Designing a minibinder against a DUF6017 domain-containing protein

The target is a DUF6017 domain-containing protein from Bacillota: MAQESEDDKIRCDEMEQYSILEETVKQNIDYDVLLQSYPNEVQLVQGIYELIVETVAYTGKKLVIASNELPTEFVKNRFMKLNFMHIQYVISSMKKNTTEIKNIKKYLLAALYNAPATMQGYYQAAVNHDMQDW

The starting binder: QKKRPFLLIDVEEIIRNFKSGKMSLSQFKKRVEGAEKMYLAAERMMEESKNDPDYKEAKGFFQYAKIRYEMLKKVLEEAQ

In silico complex, binder last:
Amino acid sequence: MAQESEDDKIRCDEMEQYSILEETVKQNIDYDVLLQSYPNEVQLVQGIYELIVETVAYTGKKLVIASNELPTEFVKNRFMKLNFMHIQYVISSMKKNTTEIKNIKKYLLAALYNAPATMQGYYQAAVNHDMQDW
Amino acid sequence: QKKRPFLLIDVEEIIRNFKSGKMSLSQFKKRVEGAEKMYLAAERMMEESKNDPDYKEAKGFFQYAKIRYEMLKKVLEEAQ
Repeated sequence: MAQESEDDKIRCDEMEQYSILEETVKQNIDYDVLLQSYPNEVQLVQGIYELIVETVAYTGKKLVIASNELPTEFVKNRFMKLNFMHIQYVISSMKKNTTEIKNIKKYLLAALYNAPATMQGYYQAAVNHDMQDW
Repeated sequence: QKKRPFLLIDVEEIIRNFKSGKMSLSQFKKRVEGAEKMYLAAERMMEESKNDPDYKEAKGFFQYAKIRYEMLKKVLEEAQ
């Protein structure tokens, strides 16, 4: 008979909301395509995906990115706009980084947060520089 | 700041690993399939963003993904 308390209903709603965020992020970044594109770095791709979900699901007021406290909702909005192109850019940047990375989570958070700005014009310039045939 | 596209450097590494024997033909085929799927996803993203502010970036990414796929596909065809 018993049943669900109001706390149980709230917990169920939060789990459904979390699952919706998981699927939304997966669709936004084309997660399956990323896994296929990086068959030797599956754990990295999975780790990036999980970090994005964790960030967009965070309920505190402030998040720390690159040693700066930022309003959580600002960071969440930015992370919800990440797409396949941004993730590919971050992975490529990390693989070409010759500096030892001491805290991978902090590195990725900063790289993901800044990717839309640091990537601007990057692919267009790469195409103009390297290929002219199409 | 940024001198060269990181993705093209990655493509060269994939090809080098395959030609040196470090990567098997089966593993290389999976990389080509992944590149094809990246190319198709980039095309869809460009088409969906046609009237959006980020269309220019999506178009650049599509052109880049196309080149990447074509480079890997050519190497695969030559190996078969």

All structures and binding effects described here are predicted by computation, and none has been measured.

What does the binder replacement M38D do? Predicted affinity is lower than for the reference, the best design so far, which here is the starting binder. M38, in helix 2, packs against target F84, and a charged aspartate is probably a poor neighbor for that ring. The mutant has no reliable pose, so its contacts are unknown.

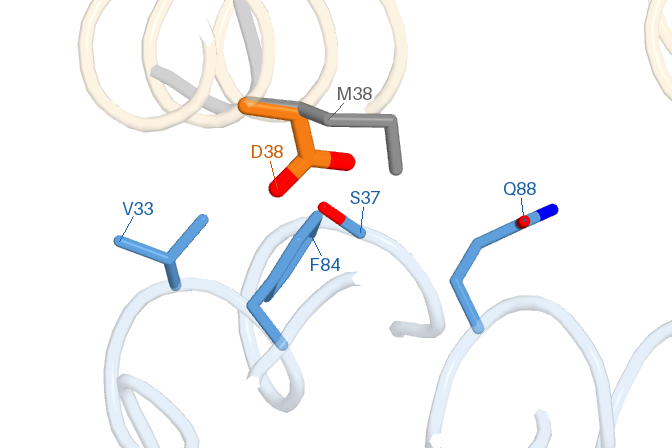
M38D overlaid on the reference pose, with the old side chain gray, the new one orange and target V33, S37, F84 and Q88 blue. Here and below, any dashes link polar atoms that lie close in one sampled model; the text follows the consensus of the predictions, so the two can differ.

How does A58G, in helix 3, fare? It lowers predicted affinity and leaves the placement uncertain. A58 only grazes target M85, so little contact is at stake. Glycine's tendency to destabilize helices may matter more.

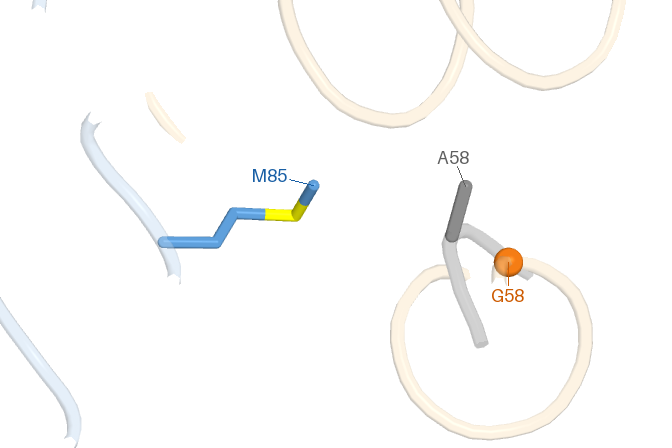
A58G beside target M85.

What about F6L, M38Y and Q63I together? Predicted affinity falls, and no clear pose emerges. In the reference, F6 of helix 1 rests on target Y122, M38 on target F84, and Q63 of helix 3 on target V127 and W134. All these fits change shape at once, so the cause cannot be singled out.

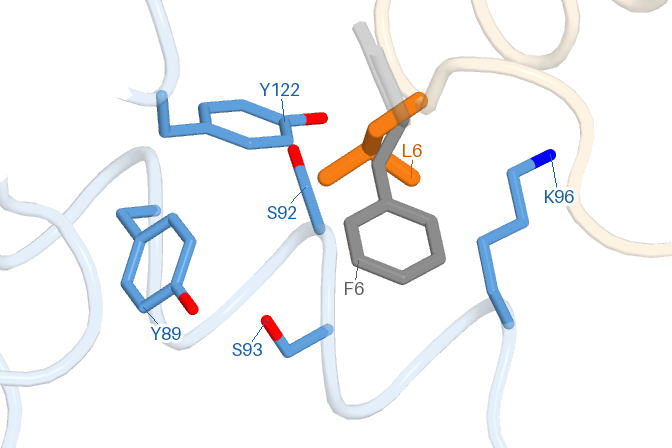
F6L overlaid on the reference pose, near target S92, K96 and Y122.

What happens with K2R and E57K? The pair has lower predicted affinity and no dependable pose. K2, in the opening loop, makes no lasting target contact. E57, in helix 3, packs on target M85 and Q120 and hydrogen-bonds to the backbone of target G121. Lysine reverses its charge and cannot accept a hydrogen bond, making it the likelier culprit.

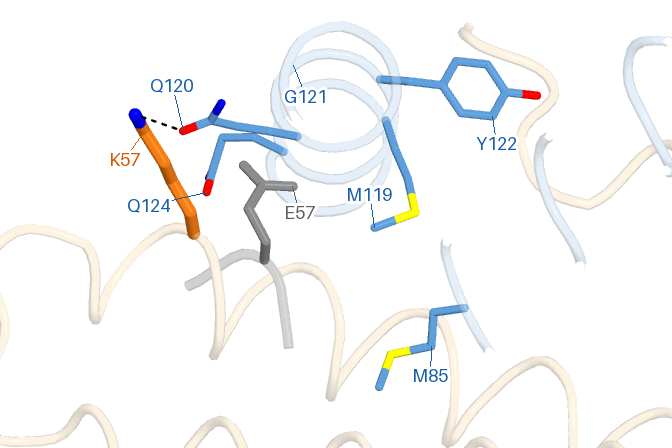
E57K among target M85, Q120 and G121.

How do F6P, F61V and I67L combine? Predicted affinity is lower, with the binder's position unresolved. Proline removes the ring that meets target Y122. In helix 3, valine replaces a ring lying on target F84, M85 and Y123, while leucine reshapes the side chain against target V127, M131 and W134. Lost hydrophobic packing is a plausible cause, though no one replacement can be blamed.

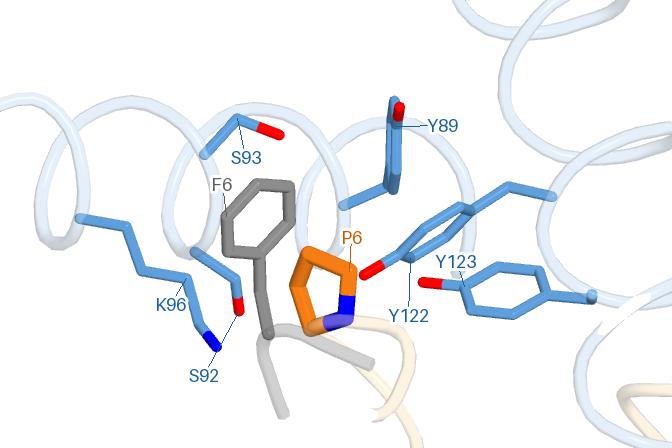
F6P near target K96, Y122 and Y123.

What is the effect of P5S, in the opening loop? Predicted affinity is about the same, and the reference stands. Proline packs on target D130, whereas serine packs on target A126 and hydrogen-bonds to D130 through both backbone and side chain. On a probably exposed loop, these bonds may simply replace bonds to water.

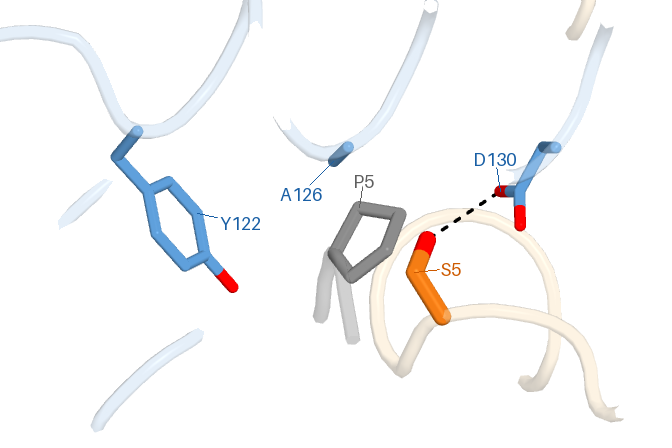
P5S with target Y122, A126 and D130.

And K2R alone? It leaves predicted affinity essentially unchanged and is not kept. Neither side chain holds a target contact. Elsewhere, binder G34 loses its backbone hydrogen bond to target S37 and binder M45 leaves target N83, at no evident cost. This points to E57K as the problem in the earlier pair.

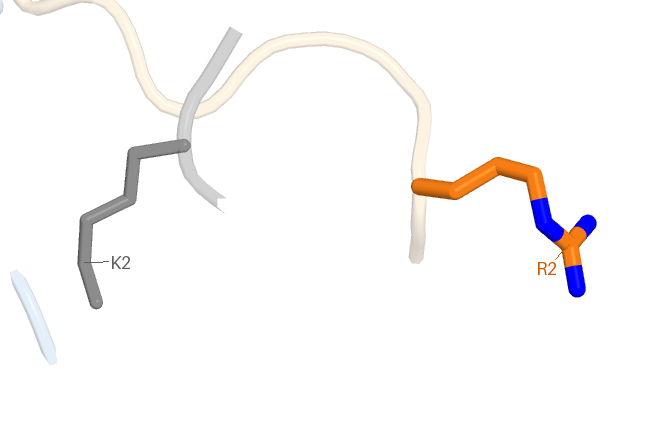
K2R with the old binder overlaid on the new pose, and no target residue close enough to draw.

What does L8M do in helix 1? Predicted affinity is higher, and this mutant becomes the reference. L8 packs on target D130, while methionine has no persistent target contact. The contacts do not explain the gain.

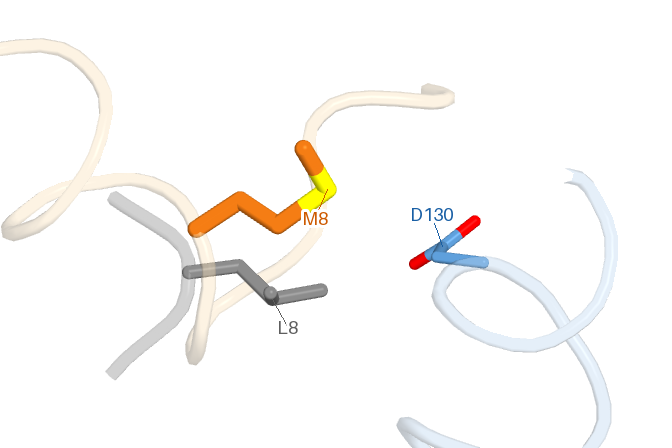
L8M near target D130.

How does the new reference take M38F with F61L? Predicted affinity drops, and the pose becomes uncertain. M38 now packs on target Q88, and F61 on target F84, M85, Q88 and Y123. A rigid ring at 38 may crowd this shared patch, or leucine at 61 may cover too little of it.

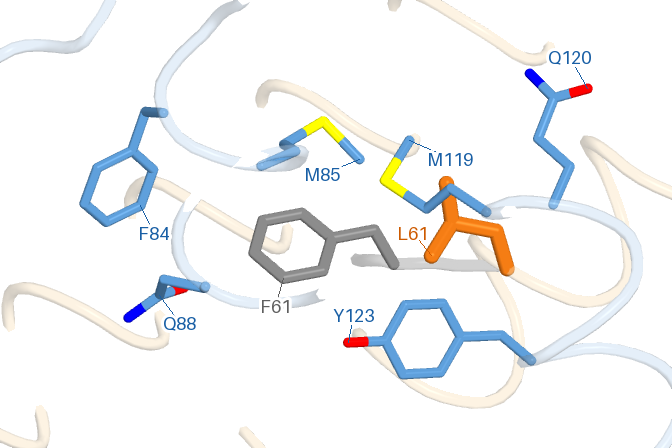
F61L facing target F84, M85, Q88 and Y123.

What comes of P5K, L7I and E57S? Predicted affinity is far lower, without a trustworthy pose. In the reference, P5 touches target D130, L7 of helix 1 lies on target Y122, Y123 and A126, and E57 bonds to the backbone of target G121. Serine may be too short for that bond, and isoleucine's branching may disturb the packing, but their shares are unknown.

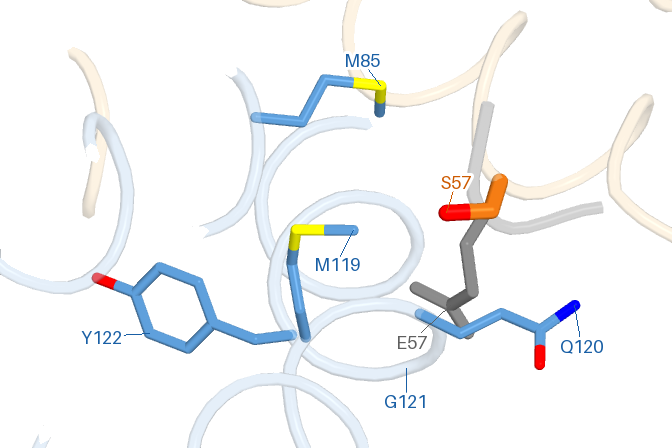
E57S near target M85, Q120 and G121.

What about A41K with Y64F? Predicted affinity rises, and both pass into the reference. In helix 2, A41 touches only target V33. Lysine packs on target D30, V33 and F84 and forms a salt bridge with D30, a natural fit for a greasy stem with a charged tip. In helix 3, F64 keeps the tyrosine's packing on target Y123 but loses its hydrogen bond and packing with target Q88. The backbones of binder F6 and M38 also gain hydrogen bonds to target K96 and S37, respectively, while binder R31 and G34 lose contacts. Lysine looks the likelier contributor, but neither replacement is tested alone.

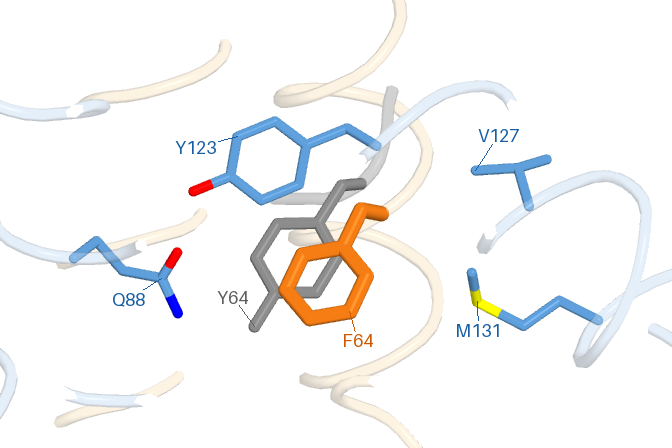
Y64F with target Q88, Y123 and V127.

How do G34E and M45R, both in helix 2, perform? They give lower predicted affinity. Glutamate hydrogen-bonds to target Q36, which glycine only brushes. Arginine abandons methionine's packing on target F84 and M85 and bonds to target N28 instead. The binder shifts, losing the bond from F6 to target K96 and the packing of L7 on target Y122. New polar contacts apparently do not repay these losses.

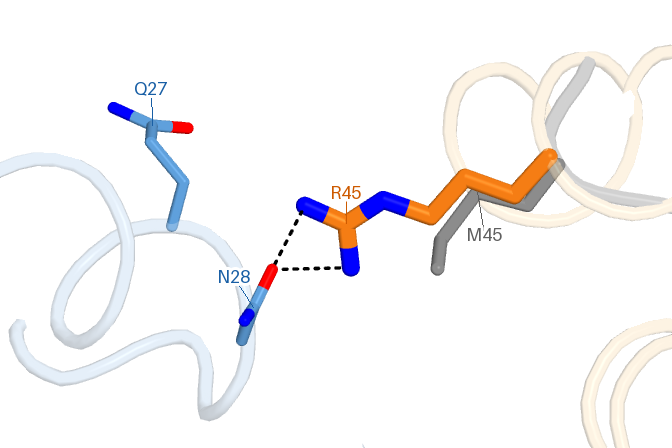
M45R near target Q27 and N28, with the old binder overlaid on the new pose.

What follows from F6P, D10F and F61V? Predicted affinity falls steeply, and the binder cannot be placed with confidence. F6 packs on target Y122, A126 and H129, and proline lacks both its ring and a backbone NH for hydrogen bonding. D10, in helix 1, loses its charge near target K95, and position 61 loses its ring. Any of these could contribute.

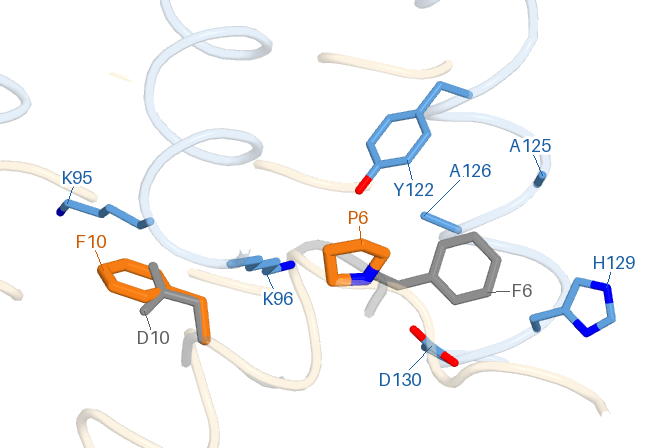
F6P and D10F overlaid on the reference pose, near target K95, K96, Y122, A126 and H129.

What does D10Q do alone? Predicted affinity is much lower, with no settled pose. D10 forms a salt bridge with target K95 in the starting design but hardly touches it in the reference, so direct contact does not explain so large a loss. Its negative charge may still help near target K95 and K96, or it may steady the binder's fold.

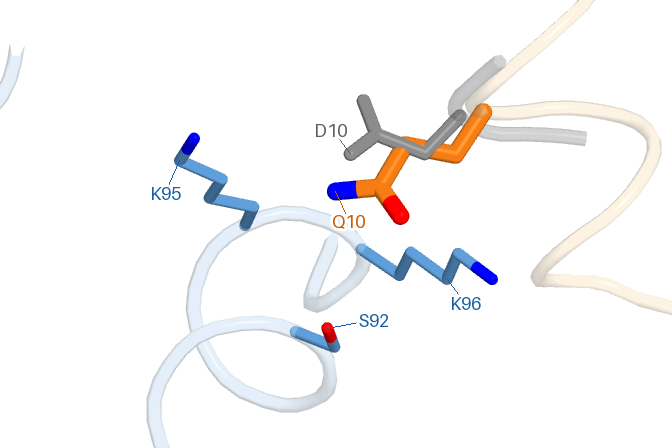
D10Q overlaid on the reference pose, near target S92, K95 and K96.

How about K30E with M71Q? Predicted affinity goes down. In helix 2, glutamate packs on target P39, which lysine only skims. In helix 3, glutamine gives up methionine's packing on target W134. Binder Q63 gains a hydrogen bond to target Q124, but losing the nonpolar partner of the tryptophan may count for more.

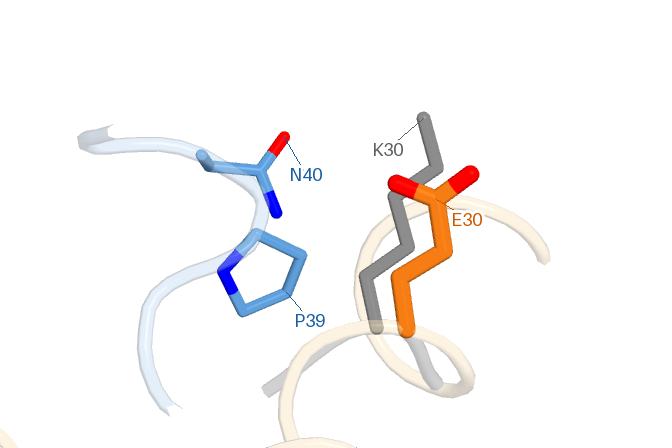
K30E beside target P39 and N40.

What is the effect of F61V by itself? It sharply lowers predicted affinity and yields no convincing pose. Phenylalanine spans target F84, M85, Q88 and Y123, and valine is probably too small to fill that space. This replacement could also account for the losses in the earlier mutants that carry it.

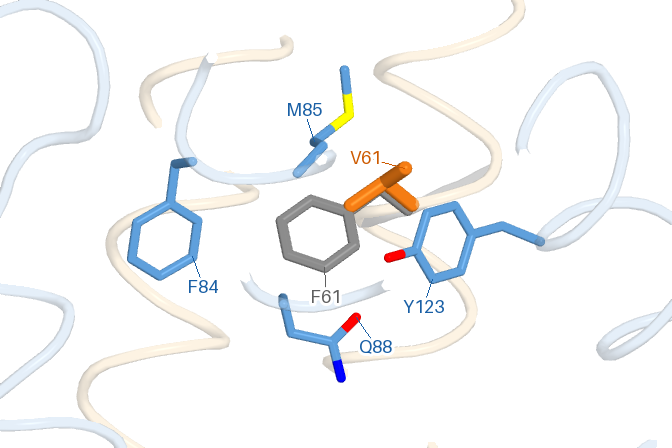
F61V overlaid on the reference pose, facing target F84, M85, Q88 and Y123.

What happens with R4E, F61Y and Q63L? Predicted affinity is far lower, and the pose is undetermined. R4, in the opening loop, has no stable target contact, and Q63 packs on target V127. Tyrosine keeps the ring at 61 but brings a hydroxyl to a largely nonpolar patch. That may be costly, although the other replacements cannot be ruled out.

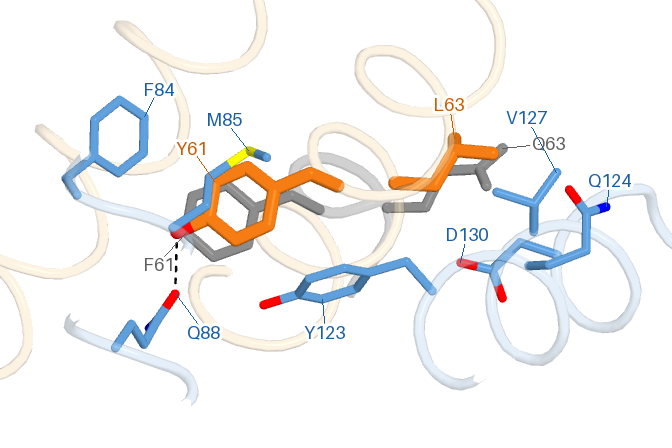
F61Y and Q63L with target F84, M85, Y123 and V127.

How do I9Q, E57D and A65N fare? Predicted affinity is higher, making this mutant the reference. In helix 1, I9 grazes target K96, while glutamine stays clear of the target. D57 loses glutamate's packing on target Q120 but keeps the bond to the G121 backbone. In helix 3, N65 hydrogen-bonds to target Q88, where alanine made no regular contact. Elsewhere, binder M8 gains packing on target W134, while F6 and M38 lose their backbone bonds. Giving Q88 a polar partner may help, but the credit cannot be divided.

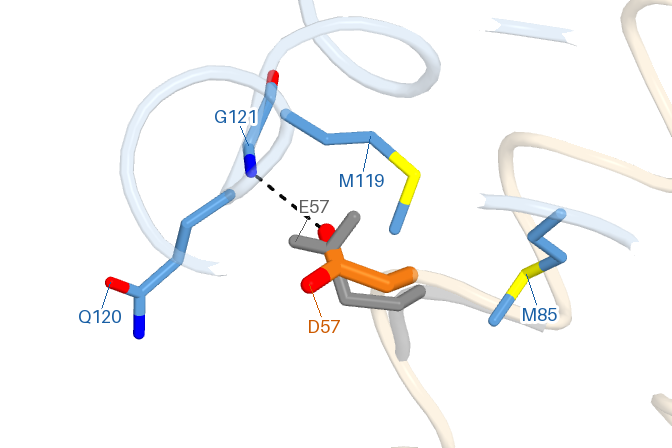
E57D near target M85, Q120 and G121.

What do P5I and F64L do? Together they lower predicted affinity. Isoleucine loses proline's packing on target A126 and D130 and only brushes target K96. L64 keeps contact with target Y123 and adds V127, but binder F6 leaves target S92 and M8 leaves target W134. Either a rearranged loop or the missing ring could be responsible.

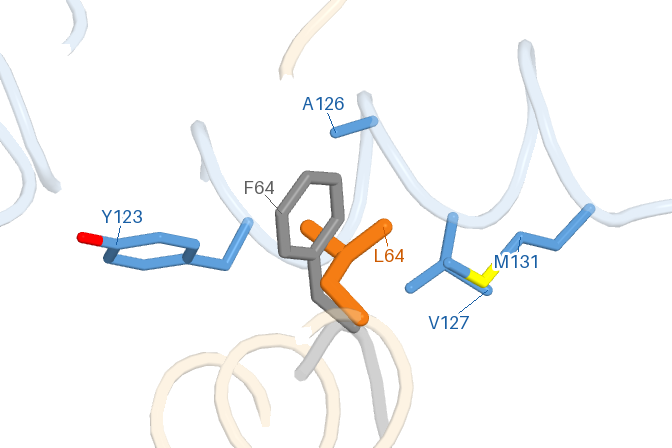
F64L with target Y123, A126, V127 and M131.

The best design overall carries L8M, I9Q, A41K, E57D, Y64F and A65N. Its predicted affinity is far higher than that of the starting binder, and its interface is modelled with confidence.

Its sequence: QKKRPFLMQDVEEIIRNFKSGKMSLSQFKKRVEGAEKMYLKAERMMEESKNDPDYKDAKGFFQFNKIRYEMLKKVLEEAQ

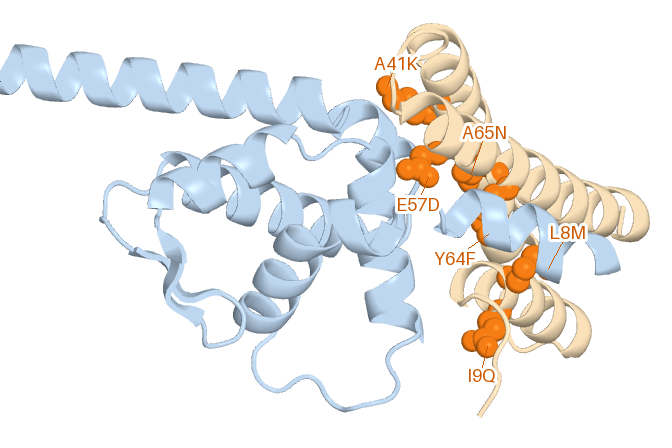
The final complex, with the target pale blue, the binder pale orange and side chains that differ from the start as orange spheres.

What, then, does this target want from a binder? The predictions favor nonpolar cover for target F84, M85 and Y123, supplied by phenylalanine at binder position 61, methionine at 45 and an aromatic ring at 64. They also favor methionine at 38 and 8, and the best design meets target M131 and W134 with M8, I67 and M71 while keeping F6 against target S92 and K96.

Around this packing, the favored polar residues are lysine at 41 for target D30, an acid at 57 for the target G121 backbone and asparagine at 65 for target Q88, though the gains at these positions all come in combinations. Aspartate at 10 is favored despite its slight contact.

The predictions argue most clearly against valine at 61, glutamine at 10, aspartate at 38 and glycine at 58, each tested alone. More tentatively, they disfavor lysine at 57, proline at 6, and trading the methionine at 45 or 71 for a polar side chain.